# Mutating a nanobody against L-serine dehydratase

The target is L-serine dehydratase from Thermotogae.

Target sequence: MLLDIIGPAIVGPSSSHTAGMARLGRAFRSLFSGVPNEVRFTLNSPLFATFRGHGTDRALIGGIMGIKEADPKLRESFRIAKEKGIYFTFEEEDMGDLHPNTVRINGSTGELFLSMTGASIGGGSIRITSINDFDTDVSGKYPSFVILNSDIPGALSQIVGEISSSDMNISNLFLSRVDPFRREALCVVELDNEPDESLLSAIKRLQVVKKVSYLERLDSSI

Starting nanobody, numbered sequentially: QVQLVESGGGLVQPGGSLRLSCAASGFTFSDYSMNWVRQPPGKGLEWVSDIEALDGETTYADSVEGRFTIIRDNDKKMVYLQMTSLKTEDTAVYYCARGPDSRKGKYGFIPDGYEGQGTQVTVSS

Every structure and outcome here is predicted, and none comes from a measurement.

## p.Glu57Asp and p.Tyr107Ser

Problem: What happens when two binder side chains shrink, Glu57 in the CDR2 loop and Tyr107 in CDR3?

Solution: Predicted affinity falls sharply. In the parent, Glu57 forms salt bridges with target Arg52 and Arg58. Tyr107 lies against target Phe51, Arg52, Phe78 and Phe90 and hydrogen-bonds to target Asp57. The mutant cannot be placed reliably. Losing the ring is a plausible cause, but neither mutation is isolated.

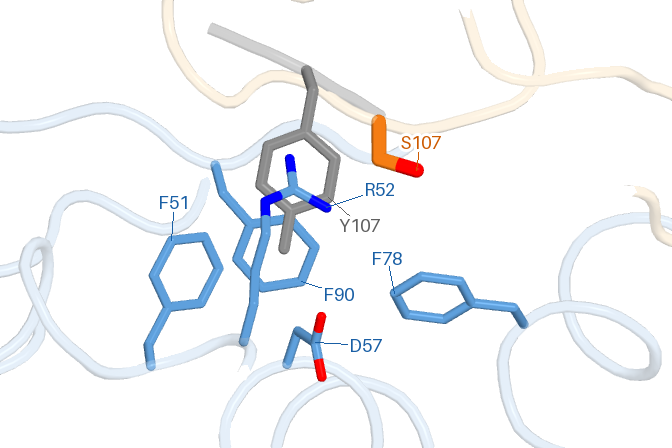
Binder p.Tyr107Ser, old side chain gray and new orange, with target residues including Phe51, Asp57 and Phe90 in blue. Dashes in these pictures mark polar contacts in a single prediction; the description keeps to bonds found in a majority of the models.

## p.Phe109Tyr and p.Pro111Gln

Problem: How does the binder fare with more polar residues at CDR3 positions 109 and 111?

Solution: It underperforms badly in silico, with no dependable binding geometry. The parent's Phe109 nestles among target Lys82, Ile86, Tyr87 and Phe88, while Pro111 rests on Tyr87. These largely nonpolar contacts may tolerate polar groups poorly, though either mutation could be responsible.

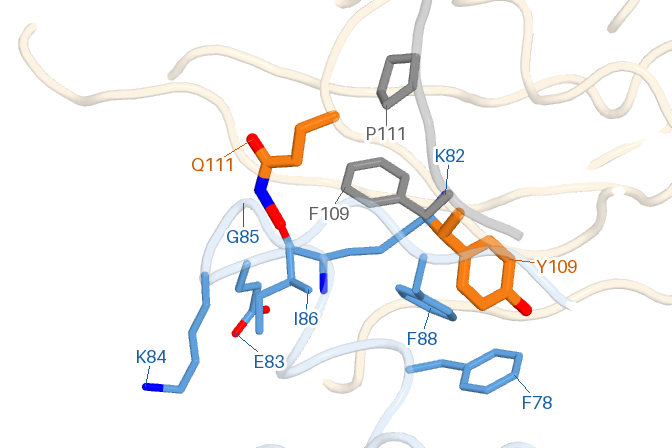
Binder p.Phe109Tyr and p.Pro111Gln, with target residues including Lys82, Ile86 and Phe88.

## p.Asp112Glu

Problem: Does a longer acid at binder position 112 matter?

Solution: Predicted affinity rises, and this design becomes the parent. Neither acid contacts the target steadily. Elsewhere, binder Asp55 and Glu57 lose salt bridges to target Arg52 and Arg58, respectively, and binder Asp50 stops packing against target Lys82. The contacts do not explain the gain.

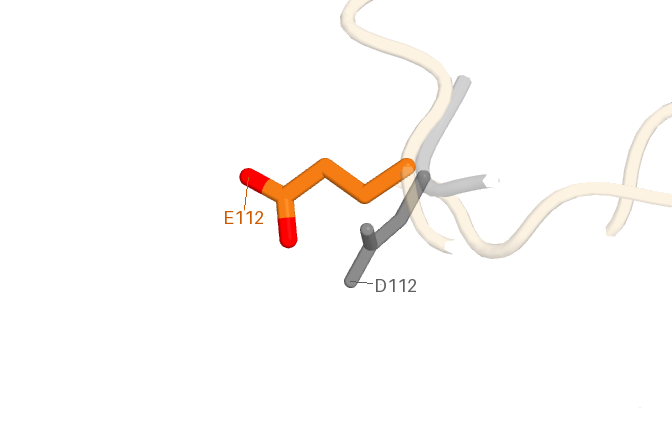
Binder p.Asp112Glu, with no target residue close enough to draw.

## p.Gly105Phe

Problem: What does an aromatic ring do in place of the binder's CDR3 Gly105?

Solution: It is predicted to diminish binding greatly. Gly105 only grazes target Phe48 and Phe90, and the mutant finds no convincing fit. The ring may lack room, or the loop may need glycine's flexibility.

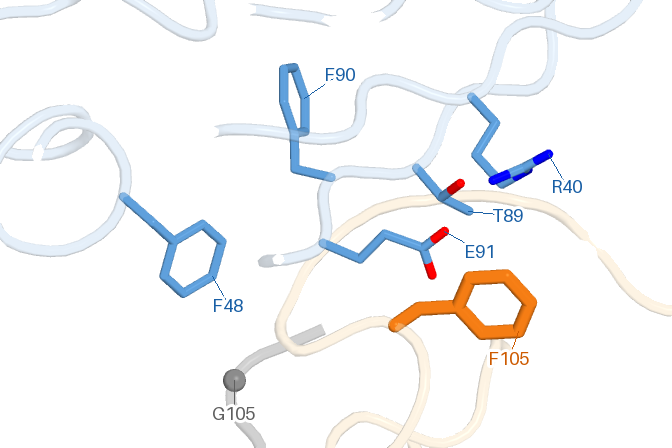
Binder p.Gly105Phe laid onto the parent's pose, near target Phe48, Phe90 and Glu91.

## p.Arg103Ser

Problem: What follows from trading the binder's CDR3 Arg103 for a small, neutral serine?

Solution: The design outperforms the parent in silico and replaces it. Neither residue holds a lasting target contact. Binder Trp47 gains packing against target Arg79, while binder Glu65 and Lys106 lose salt bridges to target Arg79 and Glu91, respectively. The benefit may be indirect, perhaps through loop shape.

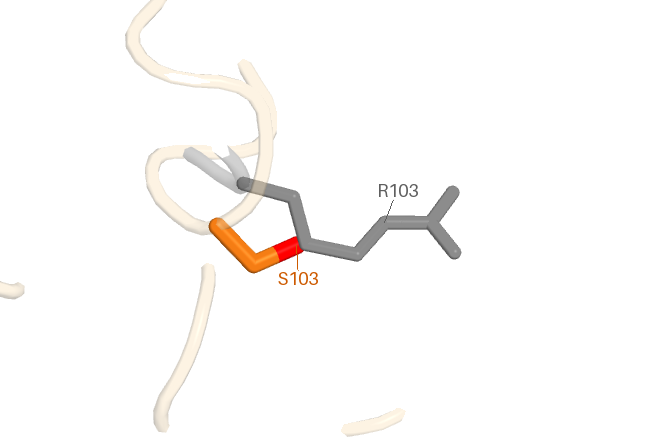
Binder p.Arg103Ser, with no target residue within drawing range.

## p.Leu54Ile

Problem: Does moving the side-chain branch at binder position 54, in CDR2, change anything?

Solution: Predicted affinity holds about steady, so the parent stays. Neither isomer engages the target consistently. Binder Lys106 shifts from target Thr89 to a salt bridge with Glu91, without evident benefit.

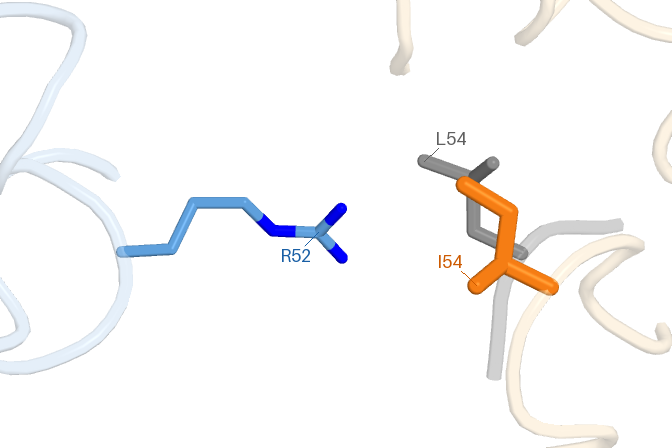
Binder p.Leu54Ile with target Arg52.

## p.Ile110Tyr

Problem: How does tyrosine compare with isoleucine at position 110 of the binder's CDR3?

Solution: The two roughly tie in silico, and isoleucine stays. Tyrosine preserves the packing against target Tyr87 and Thr89 and adds packing and a hydrogen bond with target Glu38. That bond may merely replace bonds to water.

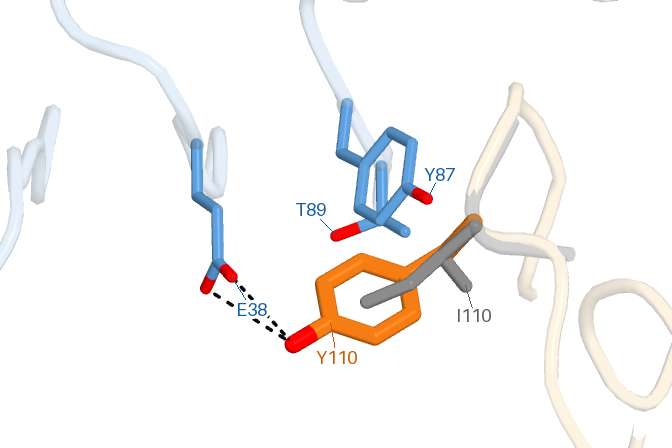
Binder p.Ile110Tyr with target Glu38, Tyr87 and Thr89.

## p.Gly105Ala and p.Lys106Tyr

Problem: What if the binder gains a methyl at 105 and a ring at 106?

Solution: Predicted affinity falls steeply. Ala105 makes fuller contact than glycine, meeting target Phe48 and Glu92 and forming a backbone hydrogen bond with the latter. Tyr106 leans on target Glu91, whereas lysine lay against Thr89. Binder Tyr107 loses its packing against target Asp57, so the new contacts may come with a distorted loop.

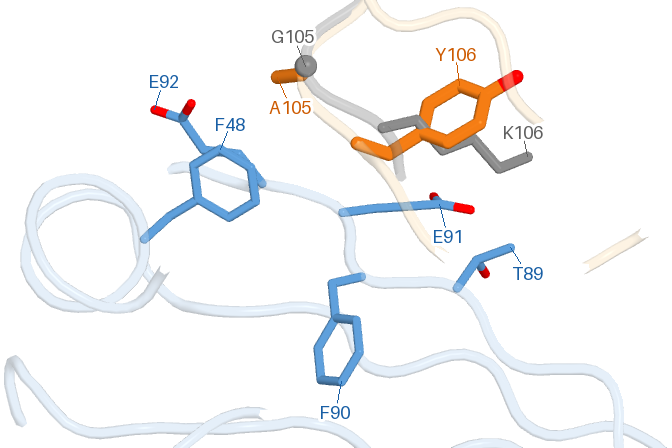
Binder p.Gly105Ala and p.Lys106Tyr, with target residues including Phe48, Glu91 and Glu92.

## p.Pro100Gly and p.Lys106Tyr

Problem: How does the same tyrosine fare alongside glycine at binder position 100?

Solution: This pair also underperforms heavily in silico. Position 106 again moves from target Thr89 to Glu91, and Pro100's faint contact with target Thr89 disappears. Tyr106 is the common suspect, but it is never tested alone, and replacing a rigid proline could also loosen the loop.

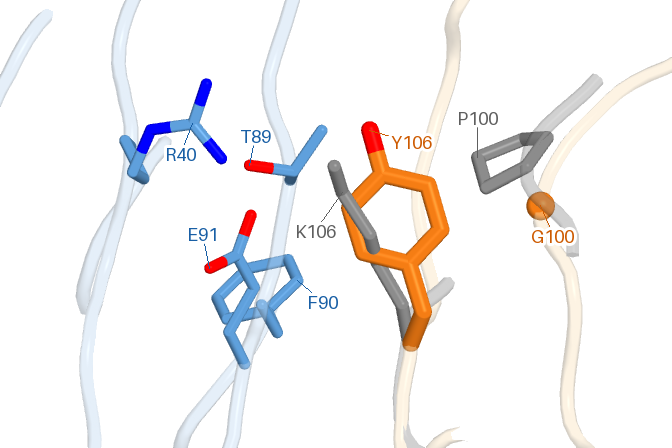
Binder p.Pro100Gly and p.Lys106Tyr with target Arg40, Thr89, Phe90 and Glu91.

## p.Gly108Val

Problem: What is the effect of valine between binder Tyr107 and Phe109?

Solution: Predicted affinity falls a long way, and no reliable complex emerges. Gly108 just brushes target Phe88 and Thr89, but its neighbours form backbone hydrogen bonds with target Phe90 and Phe88. A side chain here probably disrupts that close pairing with the target's strand.

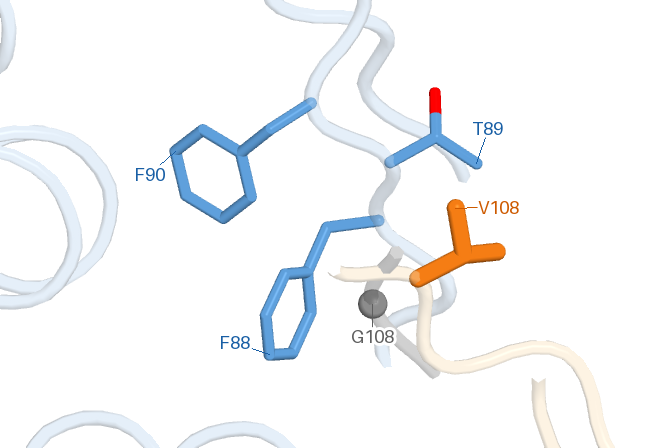
Binder p.Gly108Val with target Phe88, Thr89 and Phe90.

## p.Tyr107Ala and p.Phe109Glu

Problem: How do alanine and glutamate compare with the binder's rings at 107 and 109?

Solution: Together they are predicted to diminish binding severely. The parent's Tyr107 touches target Phe48, Arg52, Asp57, Phe78 and Phe90, while Phe109 covers target Lys82 and Ile86 through Phe88. The mutant's placement is uncertain, plausibly because a methyl and an acid cannot replace so much aromatic packing.

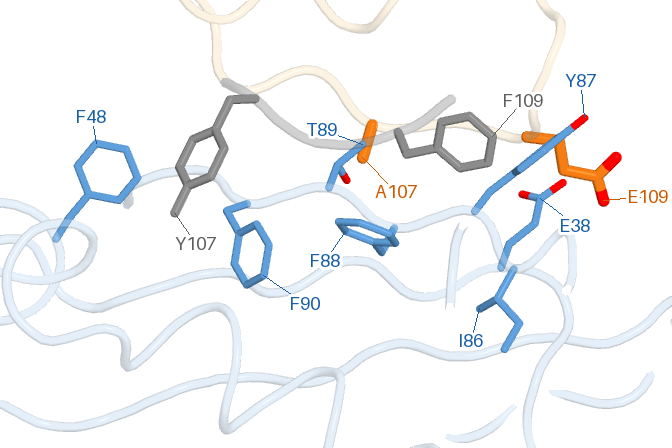
Binder p.Tyr107Ala and p.Phe109Glu laid onto the parent's pose, near target Phe48, Phe88 and Phe90.

## p.Gly56Asp

Problem: Does an extra acid at position 56 of the binder's CDR2 make a difference?

Solution: Predicted binding is essentially unchanged, and the parent remains. Neither glycine nor aspartate keeps contact with the target, so the new charge has no steady partner there.

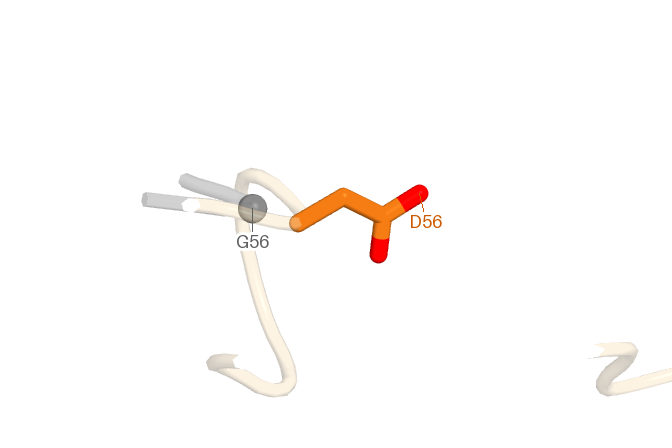
Binder p.Gly56Asp, with no target residue near enough to show.

## p.Glu57Pro

Problem: What happens when proline replaces the binder's neighbouring Glu57?

Solution: The design performs about like the parent in silico and is not kept. By now Glu57 only skims target Arg58, and proline makes no stable contact, so there seems little to lose.

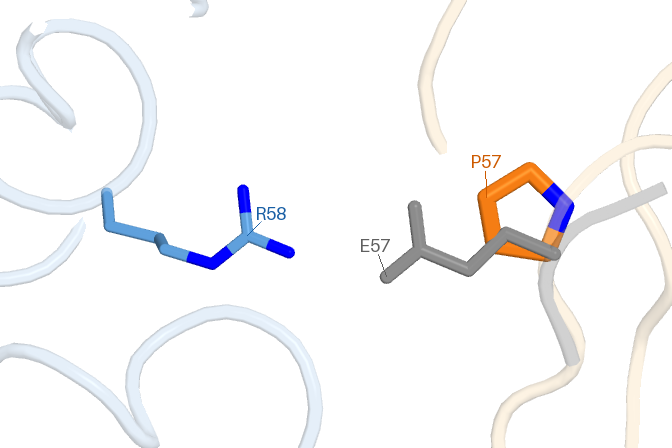
Binder p.Glu57Pro with target Arg58.

## p.Leu54Ile and p.Pro111Leu

Problem: What comes of pairing isoleucine at binder position 54 with leucine at 111?

Solution: The pair is predicted to boost binding and is carried forward. Leu111, like proline, rests on target Tyr87, while Ile54 still lacks a steady contact. Binder Glu52 gains a salt bridge to target Arg52, and binder Lys106 moves from target Thr89 to Glu91. Since p.Leu54Ile alone is neutral, leucine at 111 is the likelier contributor, perhaps fitting the aromatic ring better, though a joint effect is possible.

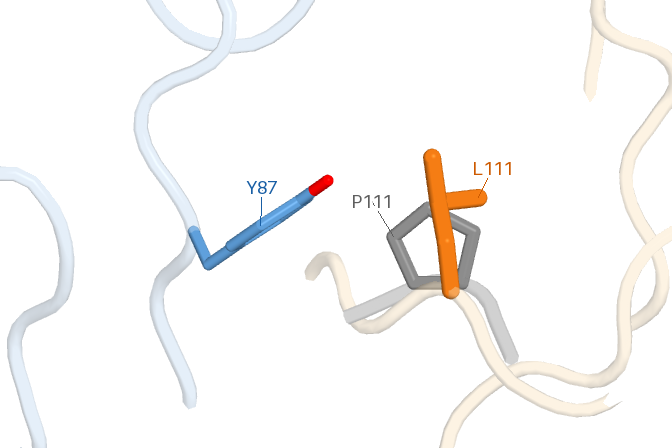
Binder p.Pro111Leu with target Tyr87.

## p.Gly108Lys

Problem: How does a long, flexible lysine fare at binder position 108?

Solution: It underperforms the parent by a wide margin in silico. Glycine's light contact with target Phe88 and Thr89 gives way to an unresolved binding mode. With both valine and lysine disfavored, the likely constraint is space or backbone geometry.

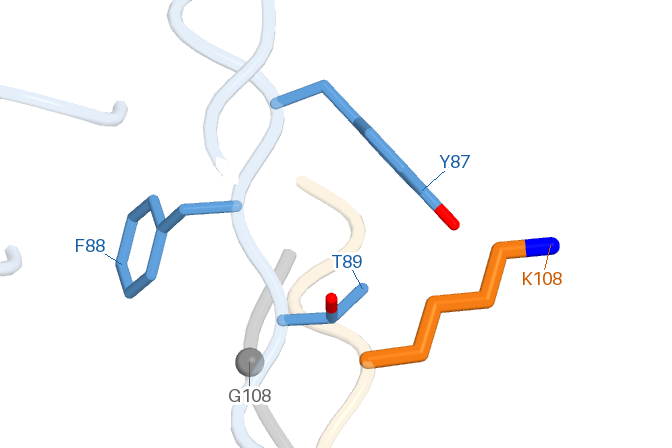
Binder p.Gly108Lys with target Tyr87, Phe88 and Thr89.

## The final design

The best design carries p.Leu54Ile, p.Arg103Ser, p.Pro111Leu and p.Asp112Glu. It far outperforms the starting nanobody in silico, and its interface is predicted with confidence.

Final sequence: QVQLVESGGGLVQPGGSLRLSCAASGFTFSDYSMNWVRQPPGKGLEWVSDIEAIDGETTYADSVEGRFTIIRDNDKKMVYLQMTSLKTEDTAVYYCARGPDSSKGKYGFILEGYEGQGTQVTVSS

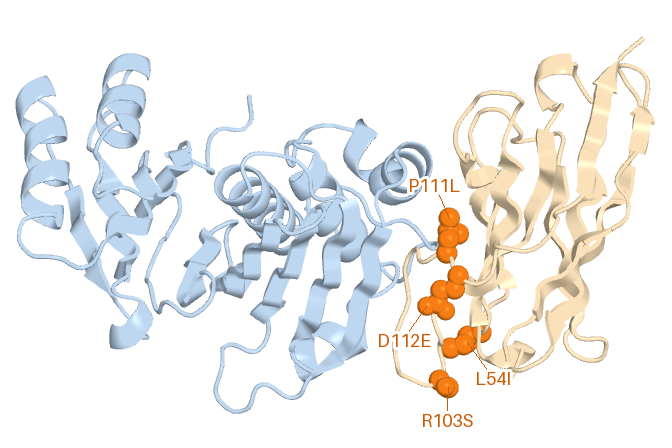
The final complex, target pale blue and binder pale orange, with side chains that differ from the start as orange spheres.

## What this target wants

The predictions favor a CDR3 that pairs its backbone with the target strand at Phe88 and Phe90. Binder Tyr107 and Phe109 appear to carry the interface: the first suits an aromatic patch while hydrogen-bonding to target Asp57, and the second supplies nonpolar packing. Glycine is favored at binder positions 105 and 108, isoleucine or tyrosine at 110, and a nonpolar residue such as leucine at 111.

Around this core, binder Trp47 lies against target Lys82 and Glu83, and the binder acids Asp50, Glu52 and Glu65 meet target Lys82, Arg52 and Arg79, respectively. Binder Ser103 and Glu112 are favored despite lacking steady contacts.

The predictions argue against bulk at binder positions 105 and 108 and, less certainly because those mutations come in pairs, against altering the two aromatic anchors or placing tyrosine at 106. Extra contacts alone do not guarantee higher predicted affinity.